Designing a minibinder against a BetI-type repressor domain

The surface covered by this binder was mostly helical, a patch of leucines and aromatic side chains with charged and polar residues around it. It belonged to a BetI-type transcriptional repressor C-terminal domain-containing protein from Pseudomonadota. All structures and binding effects here were computed, and none was measured.

The target sequence: MLELLRRHMDAEAMQLTTLMGDNAQLPEQMLARLEAWASTLNHDADWCMLSIELQLHARRSPSFATEYQKVWDRHQSEIGGVIDLLFEKLGRSTPAEPHELAAAFMALSHGLALQKTADRQELTGRLIMVFLRGLIASST

The starting minibinder, 73 residues long: PPPLSAEEQFIIVQIRFKELMRAAKEAGGNPTEAEVEAAYREVRATLDAHGATQPALEILEVIRDYSLRLARR

Modelled complex:
Amino acid sequence: MLELLRRHMDAEAMQLTTLMGDNAQLPEQMLARLEAWASTLNHDADWCMLSIELQLHARRSPSFATEYQKVWDRHQSEIGGVIDLLFEKLGRSTPAEPHELAAAFMALSHGLALQKTADRQELTGRLIMVFLRGLIASST
Amino acid sequence: PPPLSAEEQFIIVQIRFKELMRAAKEAGGNPTEAEVEAAYREVRATLDAHGATQPALEILEVIRDYSLRLARR
């Protein structure tokens, strides 16, 4: 169990490092990496239903909600950092706070996973990228 | 060994049950009740050995109950 935890945490840290890239990364390369990452999202409908069950439980348990919110805020902050860096590399301003945009993309991902669709392995990632590209197109 | 943080305990619960769901999907179905209870016992023992927190025990109970509902369908 502890070795499984360590390998999981190392893999998630490496994934984030890959998405952020280095100073030489072009915004188009970052978008391609984001699209590749999005296509590998393991969106199991049952797993997303569990996430919703946990959010509902948090509304009934204040001590649980406090700790669950920390985990949620960390994920949101990481996604917000990726969005912020992408727009910086594009020379554009985000049309809302990066952490708010992150929350919206997290909500979109969960909502798409809940929808009944057959053969949708890449649908969530593809639509996330459609919305991200639309957001970029509307920015200044 | 030092106790695990609440976040680390959340991750252990989730990754163990994610593996359970993935293995069952590869076998063409849902996990069995016996498989859910075995995973529960394994995770519970790990949390108890590493300073189980009340929030982590709550997440474990939520995920167990959800997994049992899947097993019964």

The binder's first helix lay against target residues including L5, H8, W47 and V71, while its third covered L50, L54, H57 and F64. Each variant was made from, and compared with, the best design so far, which we will call the baseline.

The first variant changed binder residues K to R at position 25 and I to F at position 59. K25, in the first helix, had grazed target D44, and I59, in the third, had rested on target L54 and F64. Predicted affinity increased. R25 made a hydrogen bond to the backbone of target H43, and F59 lay against L54. Either the new bond or the larger nonpolar side chain may have helped, and both entered the baseline.

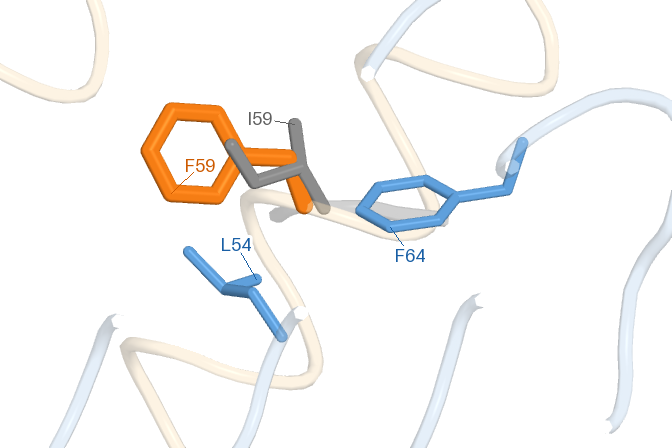
I to F at position 59 beside target L54 and F64, with the old side chain gray, the new one orange and target residues blue. Throughout, dashed lines are the polar contacts of just the one model drawn; the text counts only contacts that most of the models share.

Next came E to M at position 58 and I to L at position 63, both in the third helix. E58 had hydrogen-bonded to target H57 and S61 and touched F64, while I63 had met target W47 and L50. This variant was predicted to bind far worse and was dropped. It could not be placed reliably on the target, so there were no contacts to explain the loss.

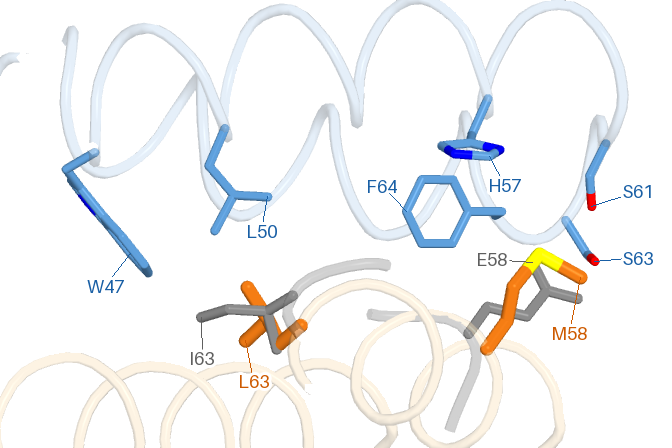
E to M at position 58 and I to L at position 63, with target W47, L50, H57, S61 and F64.

The third variant combined R to T at position 25 with H to V at position 50. R25 had bonded to the backbone of target H43, and H50, in the second helix, had touched target L2. Predicted affinity hardly moved, and the baseline stayed. T25 had no lasting contact, and V50 met target M1, suggesting that the backbone bond was dispensable.

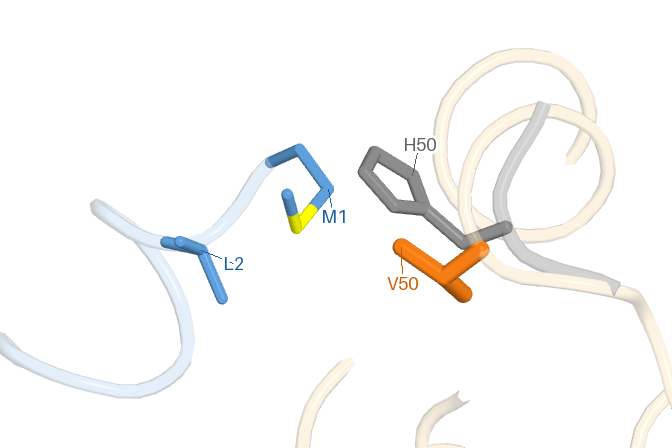
H to V at position 50, with target M1 and L2.

In the first helix, Q to M at position 14 and K to R at position 18 replaced two residues that leaned on target W47. The variant was predicted to bind about as well and was not kept. Both new side chains still met W47, and R18 added a salt bridge to target D44. An extra charge pair thus brought no evident net gain.

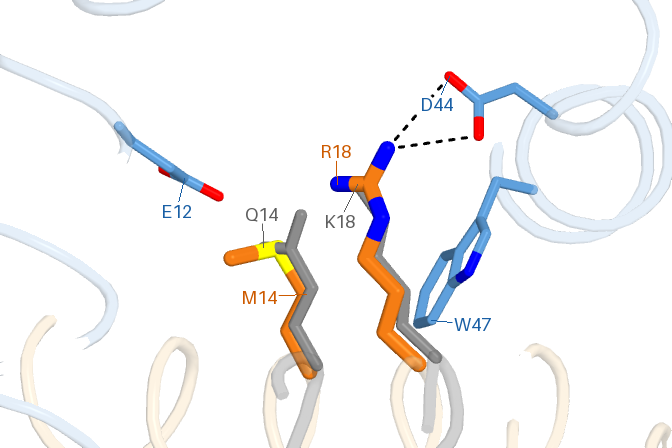
K to R at position 18 and Q to M at position 14, with target E12, D44 and W47.

Earlier in that helix came E to L at position 8 and F to M at position 10. E8 had only brushed target L5, whereas F10 had sat among target F64, E67, Y68 and V71. The pair was predicted to bind better and was carried forward. L8 just reached target R74, and M10 kept all the ring's neighbors. Elsewhere, binder E7, I11 and F17 gained contacts with target K70, R74 and W47, respectively, while some others lapsed. Flexible methionine may have let the helix settle differently, though its effect was not separated from that of L8.

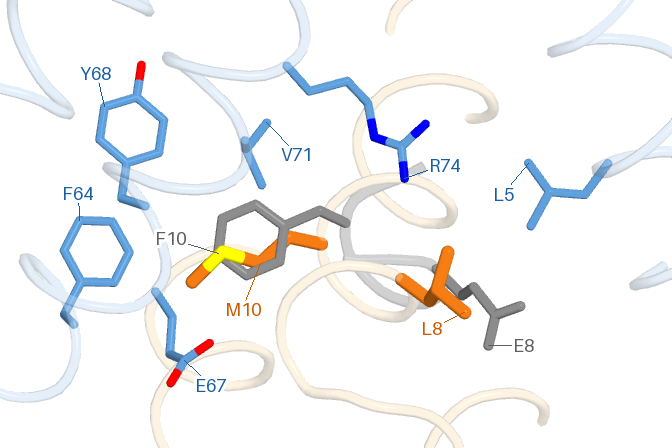
F to M at position 10 and E to L at position 8, with target L5, F64, E67, Y68, V71 and R74.

Then E to D at position 58 was paired with I to L at position 63. E58 had been hydrogen-bonded to target H57 and S61, and I63 had nestled against target W47, L50 and L54. Predicted affinity decreased sharply, and neither substitution was retained. D58 touched target F64 but made neither bond, probably because aspartate is one carbon shorter. L63 kept the same neighbors, although its different branching may also have carried a cost.

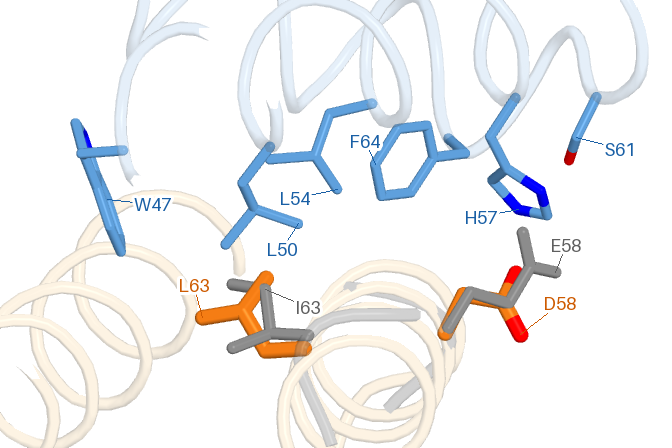
I to L at position 63 and E to D at position 58, with target W47, L50, L54, H57, S61 and F64.

Another variant carried R to Q at position 25 and F to Y at position 59. R25 had hydrogen-bonded to target H43, and F59 by now lay among target L54, F64 and Y68. There was little change in predicted affinity, so the baseline stood. Q25 only skimmed target H43, D44 and D46, while Y59 preserved the ring's contacts, apparently with room for its hydroxyl.

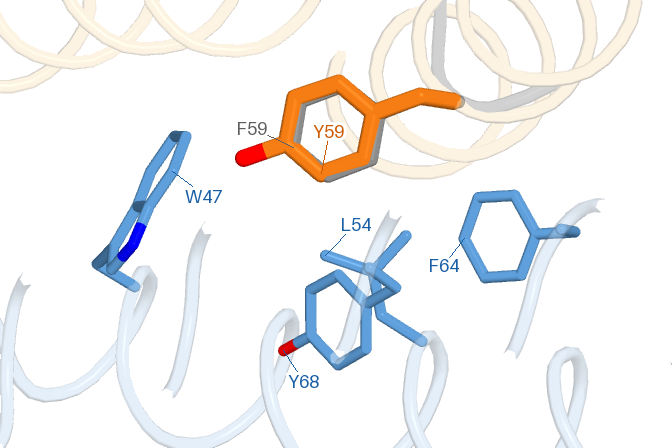
F to Y at position 59, with target W47, L54, F64 and Y68.

F to Y at position 59 was also tried with F to W at position 17. F59 had occupied the same nonpolar patch, and F17, in the first helix, had touched target W47. Predicted binding was about level, and the pair was left behind. Y59 held its place and W17 spread over target D46, W47 and L50, but binder M21 lost touch with W47. Gains and losses may have cancelled.

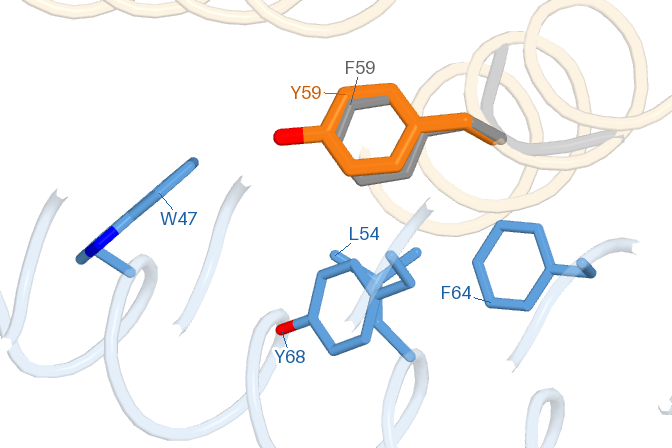
F to Y at position 59, shown among target W47, L54, F64 and Y68.

The ninth variant joined L to H at position 4 with E to D at position 58. L4, in the binder's opening loop, had contacted target L2, and E58 had bonded to target H57 and S61. It was predicted to bind worse and was discarded. H4 found no stable partner, and D58 again kept only target F64. The lost nonpolar contact, the shortened acid or both could have been responsible.

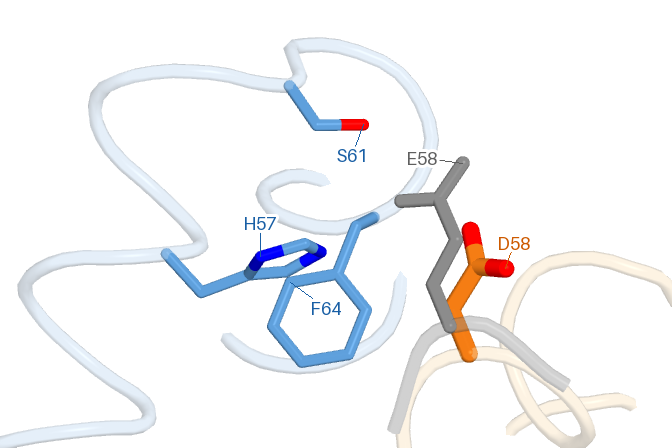
E to D at position 58, with target H57, S61 and F64.

K to N at position 18 then accompanied I to F at position 63. K18 had lain along target W47, and I63 against target W47, L50 and L54. Predicted affinity decreased, leaving the baseline in place. N18 scarcely reached W47, while F63 kept the isoleucine's neighbors. Asparagine was perhaps too short to cover the tryptophan, or phenylalanine too bulky for its site.

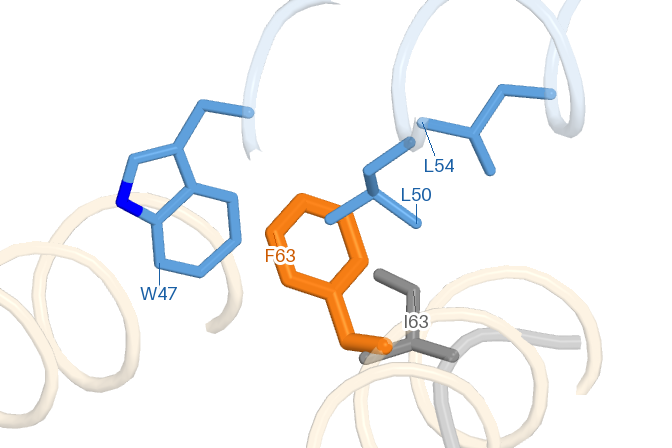
I to F at position 63, with target W47, L50 and L54.

The next pair was F to Y at position 59 and Y to I at position 66. F59 had touched target L54, F64 and Y68. Y66, farther along the third helix, had covered target D46, L50 and E53 and hydrogen-bonded to the D46 backbone. A large decrease in predicted affinity ruled the variant out. Y59 kept its contacts, but I66 met only L50 and E53. Since Y59 had been tolerated twice, the likelier cause was losing the tyrosine at position 66, with its broad ring and long reach.

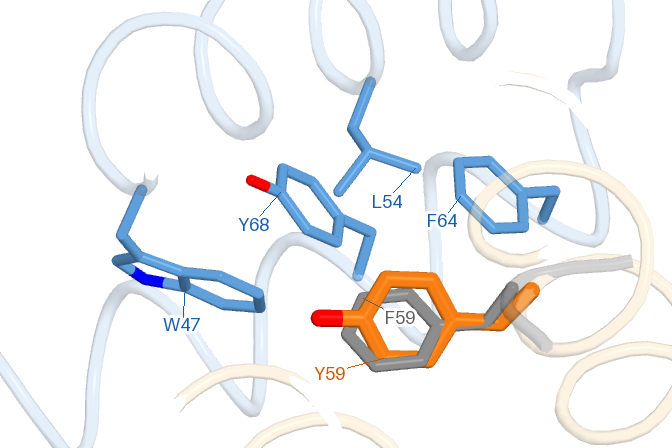
F to Y at position 59, near target W47, L54, F64 and Y68.

K to R at position 18 was then combined with I to A at position 63. Both old residues had touched target W47, with I63 also meeting L50 and L54. This variant was predicted to bind better and became the baseline. R18 stayed on W47 and formed salt bridges with target E12 and D44, while A63 touched only L50. Binder M21 gained target D46 and L50, and binder R22 paired with D44, although binder Y66 lost its backbone bond. R18 had brought no gain alongside M14, so the small alanine may have let neighboring residues settle, alone or in concert with the arginine.

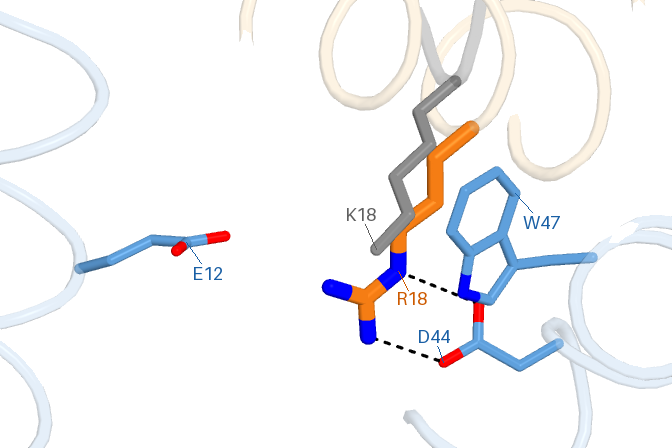
K to R at position 18, with target E12, D44 and W47.

From there came A to E at position 6 and V to T at position 62. A6, early in the first helix, had touched target E67, and V62, in the third, had rested on target L54 and H57. Predicted affinity decreased steeply, and the pair was rejected. E6 put a negative charge beside E67, and T62 kept L54 but lost H57. Charge repulsion and a hydroxyl in a nonpolar contact were both plausible causes.

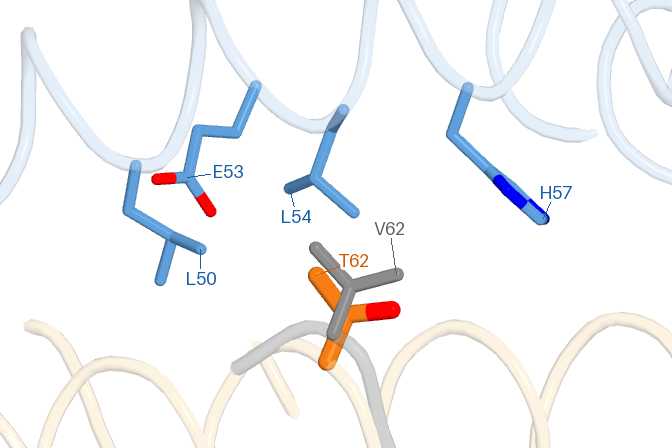
V to T at position 62, with target L50, E53, L54 and H57.

Q to M at position 14 was tested with A to V at position 63. Q14 had contacted target W47, and A63 target L50. The result was predicted to bind worse and was set aside. M14 remained on W47, and V63 reached both W47 and L50, but the contacts recently gained by binder M21 and R22 disappeared. That fitted the idea that bulk at position 63 held those residues away, though M14 may have contributed.

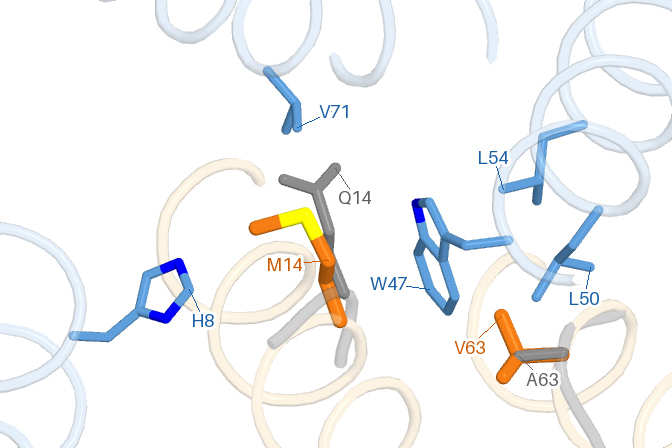
A to V at position 63 and Q to M at position 14, with target H8, W47, L50, L54 and V71.

Another variant made the substitutions E to A at position 26 and E to K at position 58. E26, in the first helix, had touched target H43, and E58 had bonded to target H57 and S61. Predicted affinity was essentially unchanged, and the baseline was kept. A26 made no persistent contact, while K58 lay against target H57 and F64 without the hydrogen bonds. Reaching H57 may therefore have mattered more than charge, since lysine managed it and aspartate did not. Methionine is also long, but had been tried only alongside L63.

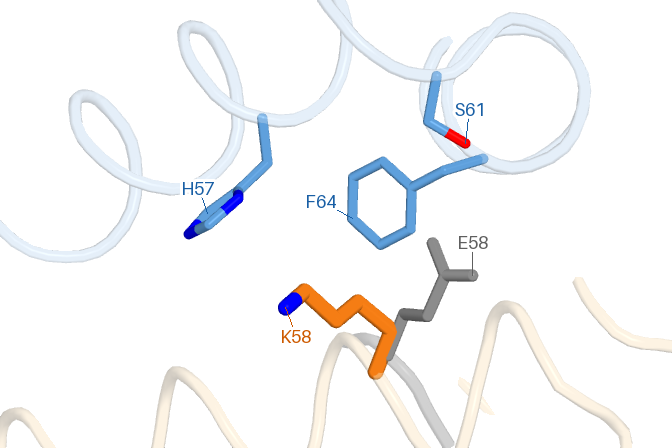
E to K at position 58, with target H57, S61 and F64.

I to V at position 12 came with F to L at position 59. I12, in the first helix, had met target L5, and F59 target L54, F64 and Y68. The variant was predicted to bind much as before and was not adopted. Both smaller residues kept those partners, suggesting that position 59 did not require an aromatic ring.

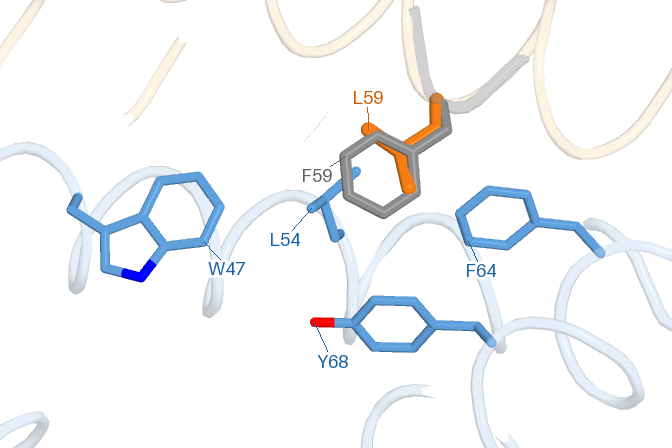
F to L at position 59, with target W47, L54, F64 and Y68.

The best design overall was the twelfth variant, which differed from the start by carrying L8, M10, R18, R25, F59 and A63. It was predicted to bind far better than the starting design, and its interface was modelled with confidence.

Its sequence: PPPLSAELQMIIVQIRFRELMRAAREAGGNPTEAEVEAAYREVRATLDAHGATQPALEFLEVARDYSLRLARR

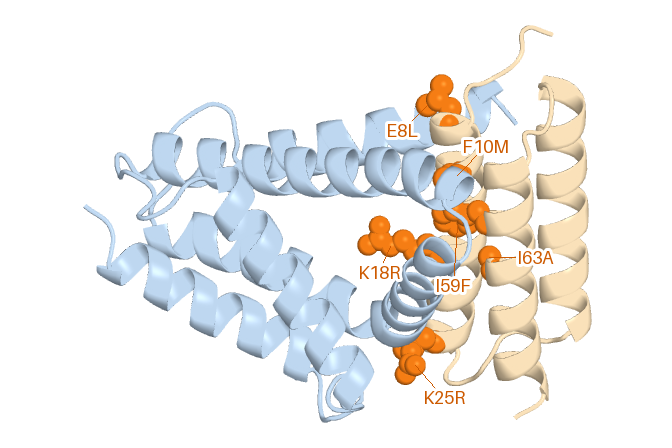
The whole final complex, with the target pale blue, the binder pale orange and side chains that differ from the start as orange spheres.

What did this target want from a binder? Because substitutions came in pairs, the preferences at single positions remained inferences. In the binder's first helix, the predictions favored methionine at position 10, against target F64, Y68 and V71, together with leucine at position 8. They also favored long side chains around target W47, with binder M21 covering its nonpolar surroundings and arginines at positions 18 and 22 meeting the nearby acids. Position 25 was more forgiving.

In the third helix, the predictions favored a sizeable, mostly nonpolar residue at position 59, valine at 62 and tyrosine at 66, with a small alanine at 63 in the company of R18. Position 58 accepted glutamate or lysine, both long enough to reach target H57. The predictions argued against aspartate at position 58, added bulk at 63 and isoleucine at 66. With less certainty about which substitution was responsible, they also discouraged an acid at position 6 beside target E67, a polar residue at 62, a short one at 18 and the loss of leucine at 4.